# Antibody Fv substitutions against a transglycosylase SLT domain-containing protein

The target is a transglycosylase SLT domain-containing protein, possibly a single domain of it: MGITPAYGYNPNIESYKLYAHMKLLNDKQYRCLVTLWNLESKWNPKADNPKSSAYGIPQLLNMSETNPYKQIDLGIKYITYHKIYKGDMCKALERHKKVGHY

The starting Fv, numbered sequentially along each chain, is: VH: QVQLVQSGAEVKKPGASVKVSCRASGYTFTDYDISWVRQAPGQGLEWMGWIIIKRRSTDYSQKLQGRVTMTTDTSTNTVYMELRTLQSDDTAVYYCARTKNGIDEDNYYSYLDVWGQGTTVTVSS VL: DVVMTQSPLSLPVTLGQPASISCRSSQSFDPEYGNKYLNWFQQGPGQSPRRLIYKASDRASGVPDRFSGSGSGTDFTLKISRVEAEDVGVYYCMQTLQKLRTFGGGTKVEIK

Predicted structure:
């Protein structure tokens, strides 16, 4: 076994993405969310930003949750109840592309 | 009722260590985190650090890094803060405070919602 | 680190008169949703601090409606519409934008 991935590798990432797909039931929204959280954490539930309190798959500030599926639930909830995004994962991705966060 | 009860006052000499306990009750211990805040006589509040109980991780203020250790005992729902190599300017009231981070339908937030009664630590020769 | 600067440091107020406390951040909060990271605490004489305002403007449970918070960006304000005797104490803002939390220096409200 030649190369151990550094920080962020998780063989369960496809299971996390599948869970998110089933929660959204919309291919376009799913693809936007996958792209967004790849930019945020590479879908690592243990991603810990050294400069802020952002943590986990969705990189939510002040996140204490460690369960990856609960993190996904919280991240989708954040976008769903956000007064600008209103559940549109693609608007959250657009924001990230413009300012580096969502 | 949610409560944080701290250990009693301590008098220490310079160079010693102090370990303050903070016992939590009335809630699920692992669903929240604990911050430590101190206040020197006549001074403002100084954030010392926190322990994220589910993650078993700590972050300490840069000023105290290397002298402070925060630990938990989940069997007794207790958090400990140990401050080593005490000096006279470590004389303060030490508070633990429950930290809630979360998102609900209307809110994304972080706050210190329940505070312990405080523990006076006096460092004098 | 995010520096939180409070003014005034001392605020003598006549009973029944308004009081206003300023908190300025060295780092700008998001004007639409960054307010969620700004809290106010009240500490009465000889007492532990207690949460007063969270999300810049929301009163904690049991806080009278004479307390109100406002602001965005770098500038936040706590107002007491009519100061009562039990309002004496020190008021602190706190930011939770960064992993390392910081408090403002405090504003002491006194009756005079």
């Amino acid at each position: 076994m030649g190369i151990t991935p550094a920080y962020g590798y998780n063989p369960n990432i496809e299971s996390y993405k599948l869970y998110a797909h089933m929660k959204l039931l919309n291919d376009k929204q799913y693809r936007c969310l996958v792209t967004l959280w790849n930019l945020e954490s590479k879908w690592n539930p243990k991603a810990d930003n050294p400069k802020s309190s952002a943590y986990g798959i969705p990189q939510l500030l002040n996140m204490s949750e460690t369960n990856p599926y609960k993190q996904i639930d919280l991240g989708i909830k954040y976008i769903t109840y956000h007064k600008i995004y209103k559940g549109d994962m693609c608007k959250a991705l657009e924001r990230h592309k413009k300012v580096g966060h969502y | 009722q949610v409560q944080l009860v701290q250990s009693g006052a301590e008098v220490k000499k310079p160079g010693a260590s102090v370990k303050v306990s903070c016992r939590a009750s009335g809630y699920t211990f692992t669903d929240y985190d604990i911050s430590w805040v101190r206040q020197a006589p006549g001074q403002g509040l100084e954030w010392m650090g926190w322990i994220i109980i589910k993650r078993r991780s700590t972050d300490y203020s840069q000023k105290l890094q290397g002298r402070v250790t925060m630990t938990t005992d989940t069997s007794t729902n207790t958090v400990y803060m140990e401050l080593r190599t005490l000096q006279s300017d470590d004389t303060a009231v030490y508070y633990c405070a429950r930290t809630k981070n979360g998102i609900d339908e209307d809110n994304y937030y972080s706050y210190l919602d329940v505070w312990g009664q405080g523990t006076t630590v006096t460092v004098s020769s | 680190d995010v520096v939180m600067t409070q003014s005034p440091l001392s605020l003598p107020v006549t009973l029944g008169q308004p009081a206003s406390i300023s908190c300025r951040s060295s780092q700008s909060f998001d004007p639409e949703y960054g307010n969620k990271y700004l809290n106010w605490f009240q500490q009465g004489p000889g007492q532990s601090p207690r949460r007063l305002i969270y999300k810049a403007s929301d009163r904690a449970s049991g806080v009278p409606d004479r307390f109100s918070g406002s602001g965005s960006g770098t500038d936040f304000t706590l107002k007491i519409s009519r100061v009562e005797a039990e309002d004496v104490g020190v008021y602190y803002c706190m930011q939770t934008l960064q992993k390392l939390r910081t408090f403002g220096g405090g504003t002491k409200v006194e009756i005079k």

All structures and outcomes here are computed predictions, not experimental measurements.

## Round 1: VH Tyr111Val and VL Lys36Gln/Arg101Lys

These substitutions fall in CDR-H3, CDR-L1 and CDR-L3, respectively. The starting design cannot be placed reliably on the target, so the old residues have no assignable contacts.

Computed binding goes up, and this variant becomes the running best. VL Gln36 hydrogen-bonds to target Tyr78 and lies against it, VL Lys101 hydrogen-bonds to target Asn62, and VH Val111 makes no lasting contact. The polar pairings may help anchor the Fv, but no substitution can be credited individually.

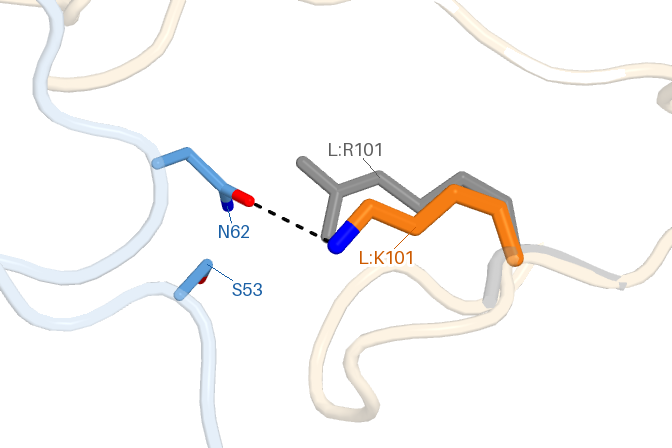
VL Arg101Lys near target Ser53 and Asn62, with the old binder laid onto the new pose (old side chain gray, new orange, target residues blue). Dashes in these pictures mark polar contacts in a single prediction; the discussion ignores those that don't recur across predictions.

## Round 2: VH Arg55Met

VH Arg55, in CDR-H2, forms a salt bridge with target Asp48, hydrogen-bonds to the backbone of target Met63, and rests against target Tyr55, Ser64 and Thr66.

With methionine, computed binding goes down sharply, and no reliable pose remains. Methionine is long and flexible but lacks arginine's charge and hydrogen-bond donors, which this site probably needs.

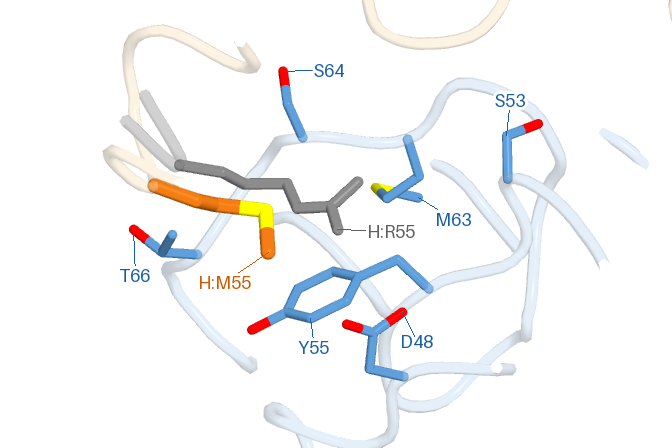
VH Arg55Met with target Asp48, Tyr55 and Met63.

## Round 3: VH Arg55Trp

Tryptophan now replaces the arginine that pairs with target Asp48 and leans on target Tyr55.

Computed binding goes down, and the placement is again uncertain. An indole offers a broad surface and a hydrogen-bond donor, but apparently neither makes up for the salt bridge.

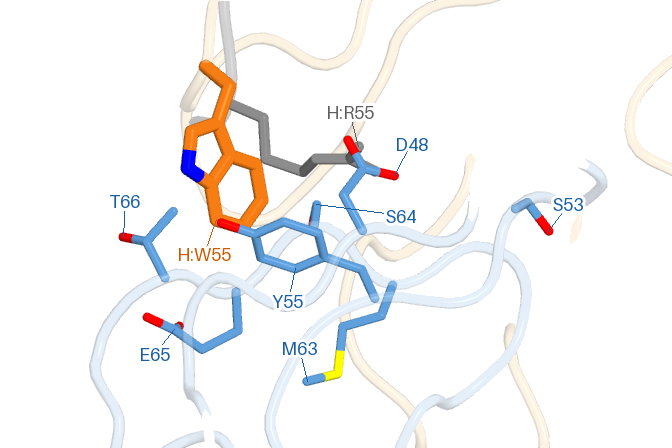
VH Arg55Trp laid onto the earlier pose, near target Asp48 and Tyr55.

## Round 4: VH Arg55Ile

The same arginine, with its links to target Asp48 and Met63, gives way to a shorter, branched hydrocarbon.

Here too computed binding goes down, without a dependable pose. All three replacements lack a positive charge, suggesting that pairing with target Asp48 helps position the Fv. VH Arg55 stays.

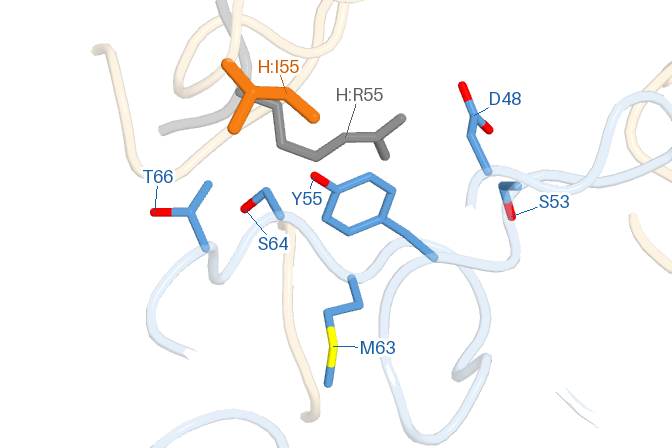
VH Arg55Ile with target Asp48, Tyr55 and Met63.

## Round 5: VL Ser57Thr

In CDR-L2, VL Ser57 hydrogen-bonds to target Lys83. Threonine keeps the hydroxyl and adds a methyl group.

Computed binding is about the same, so serine is retained. VL Thr57 has no persistent contact, while VH Asn101 now meets target Ser64. The lost hydrogen bond may be worth little, or the new contact may offset it.

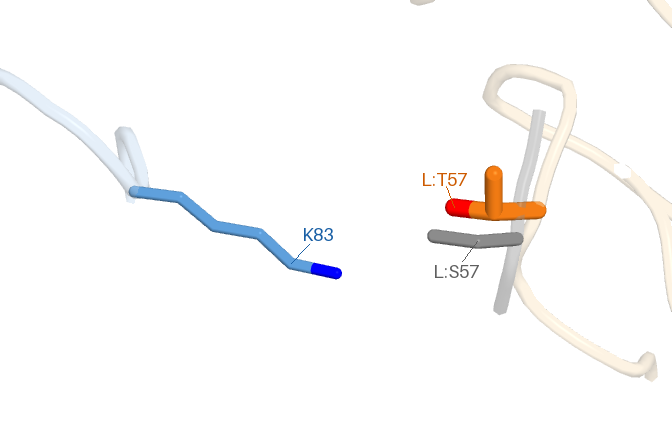
VL Ser57Thr beside target Lys83.

## Round 6: VH Ile103Arg/Tyr108Phe and VL Thr96Asn

In CDR-H3, VH Ile103 sits against target Leu74 and Lys77, and VH Tyr108 against target Tyr78, all on one helix. VL Thr96, in CDR-L3, grazes target Asn62.

The combination sends computed binding down and is discarded. No trustworthy pose emerges. Arginine might be repelled by target Lys77, and phenylalanine lacks tyrosine's hydroxyl, but the three effects cannot be separated.

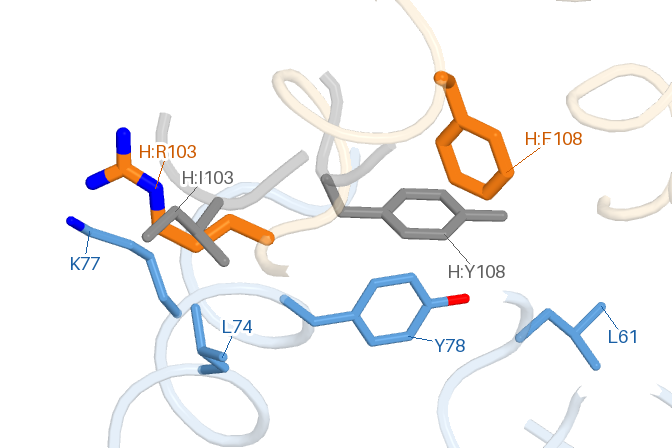
VH Ile103Arg/Tyr108Phe with target Leu61, Leu74, Lys77 and Tyr78.

## Round 7: VH Lys100Gly

VH Lys100, in CDR-H3, has no consistent contact with the target.

Computed binding goes up markedly, giving a new running best. VH Gly100 only brushes target Asn62, but neighbouring VH Asn101 now lies against target Ser64 and forms backbone-to-backbone hydrogen bonds with target Ser64 and Glu65. Glycine's small size and conformational freedom probably let the two loops pair.

The gain comes despite some losses: VH Ile52 leaves target Ser64, VH Ile103 leaves target Leu74, and VH Arg55 releases the backbone of target Met63.

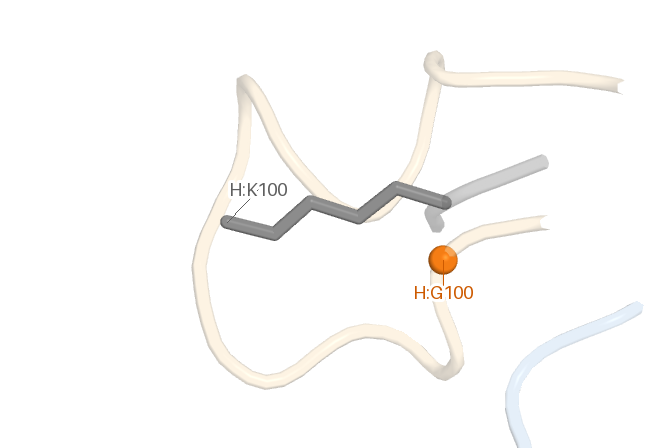
VH Lys100Gly, with no target residue close enough to draw.

## Round 8: VL Thr96Leu

VL Thr96 now hydrogen-bonds to target Asn62 through its backbone. Leucine is larger and nonpolar.

Computed binding goes down steeply, and threonine stays. The backbone bond survives and VH Tyr108 gains contact with target Leu60, but VL Lys99 loses its hydrogen bond to the backbone of target Pro50. Leucine may distort CDR-L3, although these modest changes hardly explain so large a drop.

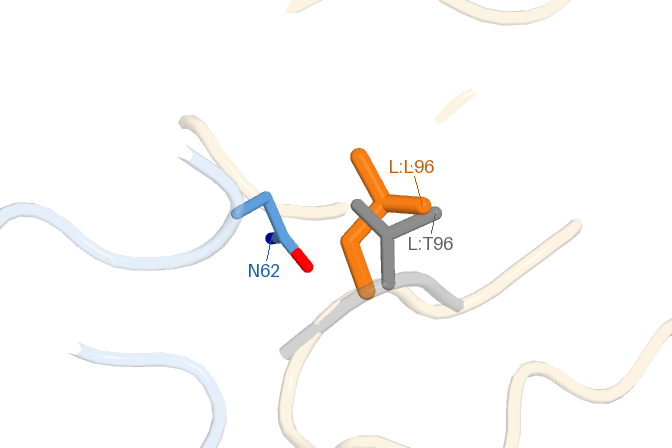
VL Thr96Leu beside target Asn62.

## Round 9: VH Thr58Ala

VH Thr58 lies in CDR-H2 and does not steadily touch the target.

Alanine leaves computed binding essentially unchanged and is not adopted. It makes no stable contact either, though VH Ile103 settles against target Lys70. Threonine's hydroxyl and methyl seem to contribute little here.

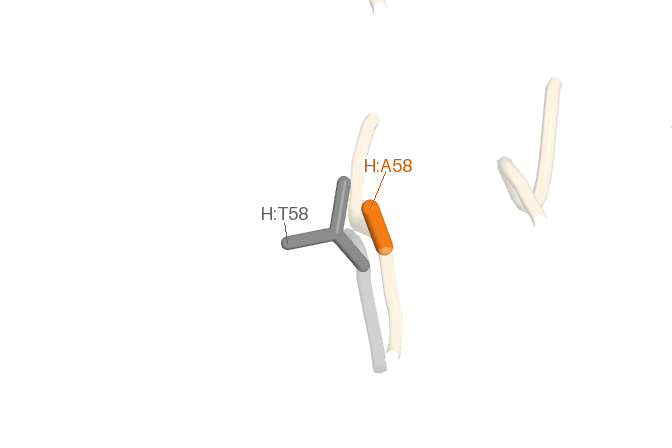
VH Thr58Ala, with no target residue within drawing range.

## Round 10: VH Glu105Asp

VH Glu105, in CDR-H3, rests on target Tyr81. Aspartate carries the same charge on a shorter side chain.

Computed binding holds roughly level, and glutamate is kept. VH Asp105 only skims target Leu74, Lys77 and Tyr81, so close packing at this position appears dispensable.

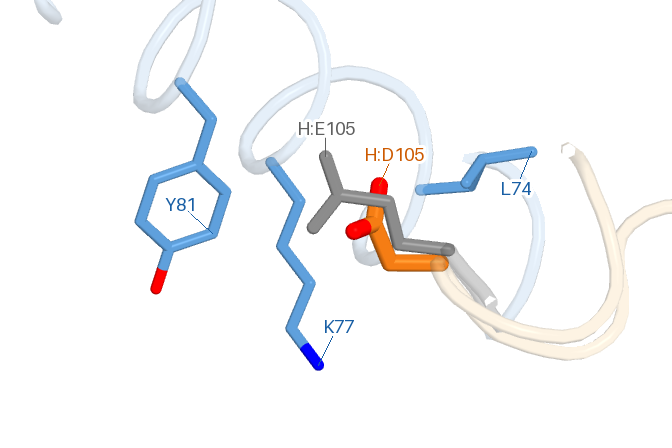
VH Glu105Asp with target Leu74, Lys77 and Tyr81.

## Round 11: VL Asn35Asp

VL Asn35, in CDR-L1, makes glancing contact with target Lys83.

With aspartate, computed binding goes up, and the running best takes on the substitution. VL Asp35 forms a salt bridge with that lysine. Because the two side chains are nearly identical in shape, the added negative charge is the likely cause.

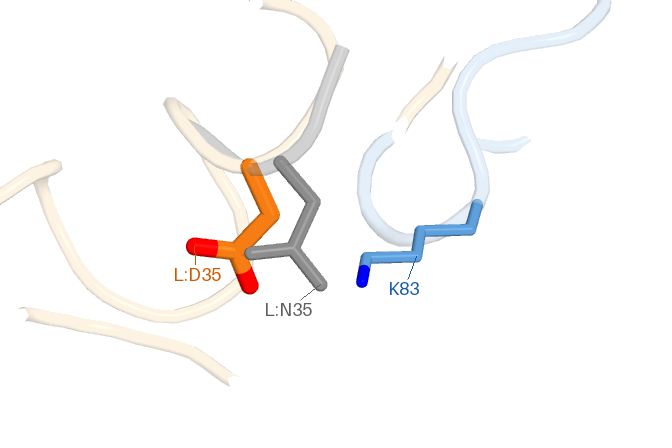
VL Asn35Asp beside target Lys83.

## Round 12: VH Thr58Ala

This substitution is made again, now alongside VL Asp35. VH Thr58 still has no regular partner on the target.

Once more, computed binding barely moves, and threonine remains. Alanine also stays out of contact, consistent with a position that plays little part in recognition.

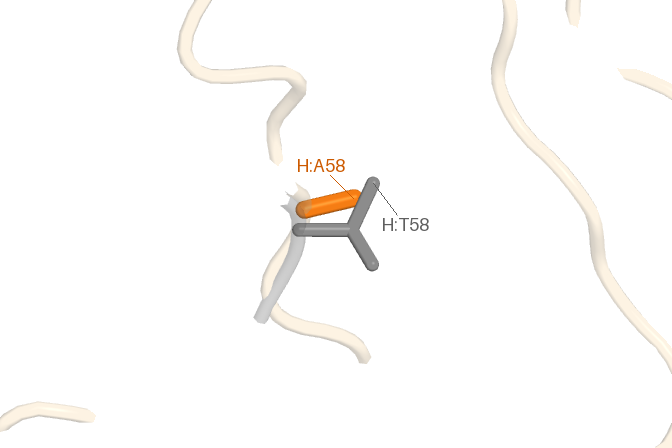
VH Thr58Ala, with no target residue near enough to show.

## Round 13: VL Tyr37Gln

The ring of VL Tyr37, in CDR-L1, lies against target Leu61.

Computed binding goes down a long way, so tyrosine is kept. Glutamine still touches target Leu61 and adds a hydrogen bond to its backbone. VL Asp30, Asp35 and Thr96 also gain contacts with target His101, Tyr78 and Ser53, respectively.

However, the salt bridge from VL Asp35 to target Lys83 disappears, as do the hydrogen bond from VL Gln36 to target Tyr78 and the contact between VH Trp50 and target Asn62. The ring probably both covers the leucine and holds neighbouring residues in register.

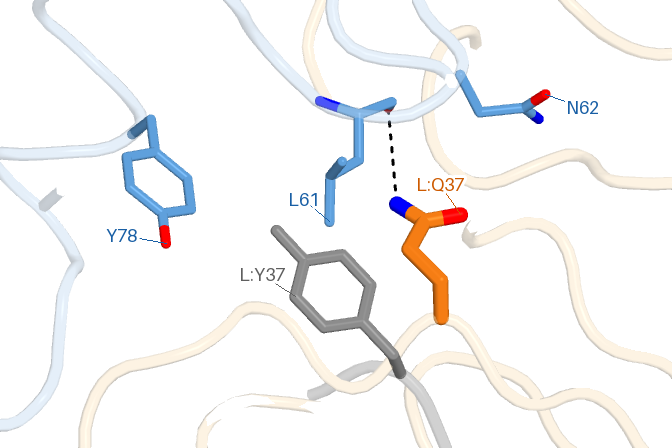
VL Tyr37Gln with target Leu61, Asn62 and Tyr78.

## Round 14: VH Trp50Phe/Arg55Met/Ile103Val

In CDR-H2, VH Trp50 lies against target Asn62, while VH Arg55 pairs with target Asp48 and contacts target Tyr55 and Ser64. VH Ile103 lightly touches target Glu65 and Lys70.

Computed binding goes down heavily, and the variant is dropped. The pose shifts, and VH Tyr108 loses contact with target Leu61. VH Phe50 merely grazes target Lys46, VH Met55 target Tyr9, and VH Val103 target Asn12 and Tyr69. VH Arg55Met caused a large fall alone in round 2 and could suffice here, though the other substitutions may contribute.

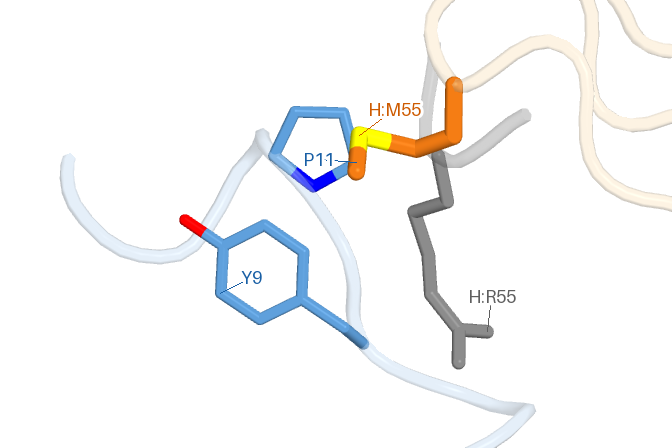
VH Arg55Met near target Tyr9 and Pro11, with the old binder laid onto the new pose.

## Round 15: VL Gly34Asp

VL Gly34, in CDR-L1, makes no sustained contact with the target.

Computed binding goes up, and this design becomes the running best. VL Asp34 has no steady partner either, so contacts do not explain the gain. It may restrain the loop or add longer-range attraction to target Lys83 and Arg95, which CDR-L1 faces.

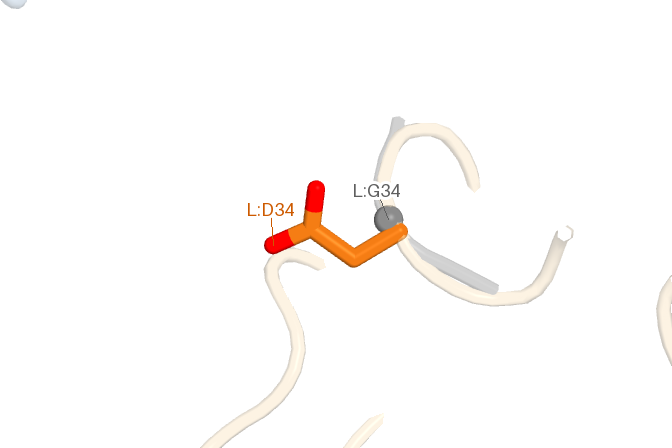
VL Gly34Asp, with no target residue close enough to draw.

## Round 16: VH Asn101Leu

VH Asn101 lies against target Ser64 and pairs its backbone with those of target Ser64 and Glu65. Leucine is similar in size but nonpolar.

The swap takes computed binding down sharply and is not kept. Leucine contacts target Met63, Ser64 and Leu74, but the backbone pairing is gone. VH Ile52 and Arg55 regain the contacts lost in round 7, VH Lys54 comes near the like-charged target Lys70, and VL Glu32 leaves target Lys83. Asparagine probably supports a loop shape that permits the pairing, which hydrophobic contact does not replace.

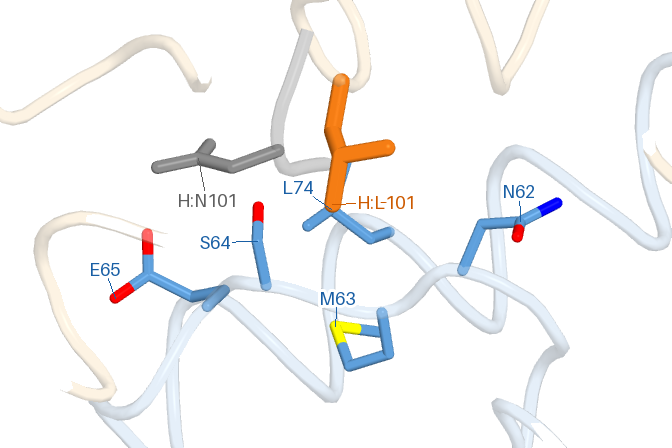
VH Asn101Leu, with the old binder laid onto the new pose, near target Met63, Ser64, Glu65 and Leu74.

## Round 17: VH Ile103Asn

VH Ile103 has only marginal contact with target Glu65 and Lys70. Asparagine introduces a short, polar amide.

Computed binding goes down, leaving the running best as it is. VH Asn103 sits against target Glu65, VH Ile52 against target Ser64, and VH Tyr108 against target Leu60, while VH Lys54 approaches target Lys70. These contacts offer no clear cause, though asparagine might alter the loop's conformation.

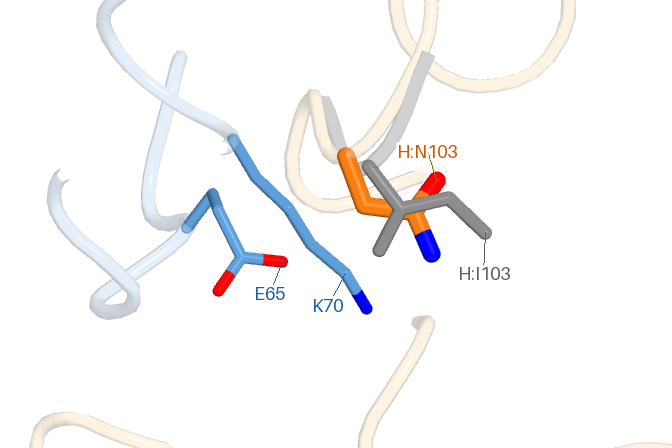
VH Ile103Asn with target Glu65 and Lys70.

## Round 18: VH Ile103Gln

The same isoleucine, at the fringe of target Glu65 and Lys70, is exchanged for a longer amide.

Computed binding stays about level, and isoleucine is retained. Glutamine touches the same residues just as lightly, and VH Lys54 again nears target Lys70. Neither polarity nor that like-charge approach therefore seems sufficient to explain the result with asparagine; side-chain length or backbone preference may matter more.

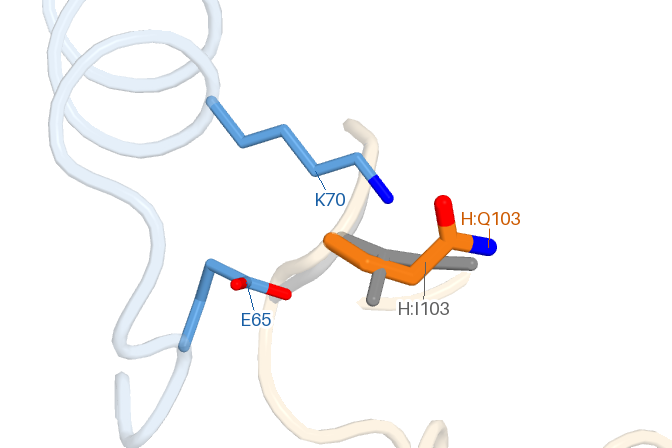
VH Ile103Gln with target Glu65 and Lys70.

## The resulting design

The overall best comes from round 15 and carries VH Lys100Gly/Tyr111Val and VL Gly34Asp/Asn35Asp/Lys36Gln/Arg101Lys. Its computed binding is far above that of the start, and its interface is predicted with confidence.

Its sequence is: VH: QVQLVQSGAEVKKPGASVKVSCRASGYTFTDYDISWVRQAPGQGLEWMGWIIIKRRSTDYSQKLQGRVTMTTDTSTNTVYMELRTLQSDDTAVYYCARTGNGIDEDNYYSVLDVWGQGTTVTVSS VL: DVVMTQSPLSLPVTLGQPASISCRSSQSFDPEYDDQYLNWFQQGPGQSPRRLIYKASDRASGVPDRFSGSGSGTDFTLKISRVEAEDVGVYYCMQTLQKLKTFGGGTKVEIK

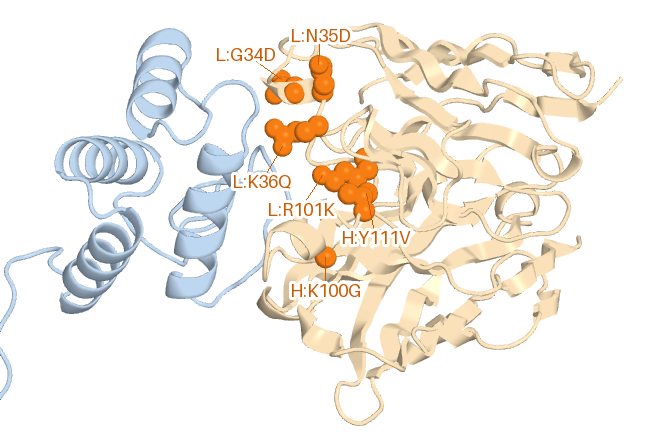
The final complex, with the target pale blue, the binder pale orange and side chains that differ from the start as orange spheres.

## What the predictions favor

The target loop from Leu61 to Glu65 is central. The predictions favor glycine at VH 100 and asparagine at VH 101 for backbone pairing with it, an aromatic ring at VL 37 over target Leu61, and threonine over leucine at VL 96 beside target Asn62. In the final model, VH Asp33, Trp50, Lys54 and Tyr108 and VL Lys101 also engage this loop, although none was tested alone.

On one flank, target Asp48 calls for arginine at VH 55. On the other, the predictions favor an acidic CDR-L1, with aspartate at VL 34 and 35 and target Lys83 as the latter's partner. The model also places VL Asp30 in a salt bridge with target Arg95, VL Tyr33 against target His82, Ile84, Tyr85 and Arg95, and VL Gln36 on target Tyr78.

Conservative changes at VH 58, VH 105 and VL 57 make little predicted difference, and VH 103 accepts glutamine more readily than asparagine. The substitutions to avoid are those that remove the charge at VH 55, take the ring from VL 37, or put leucine at VH 101 or VL 96.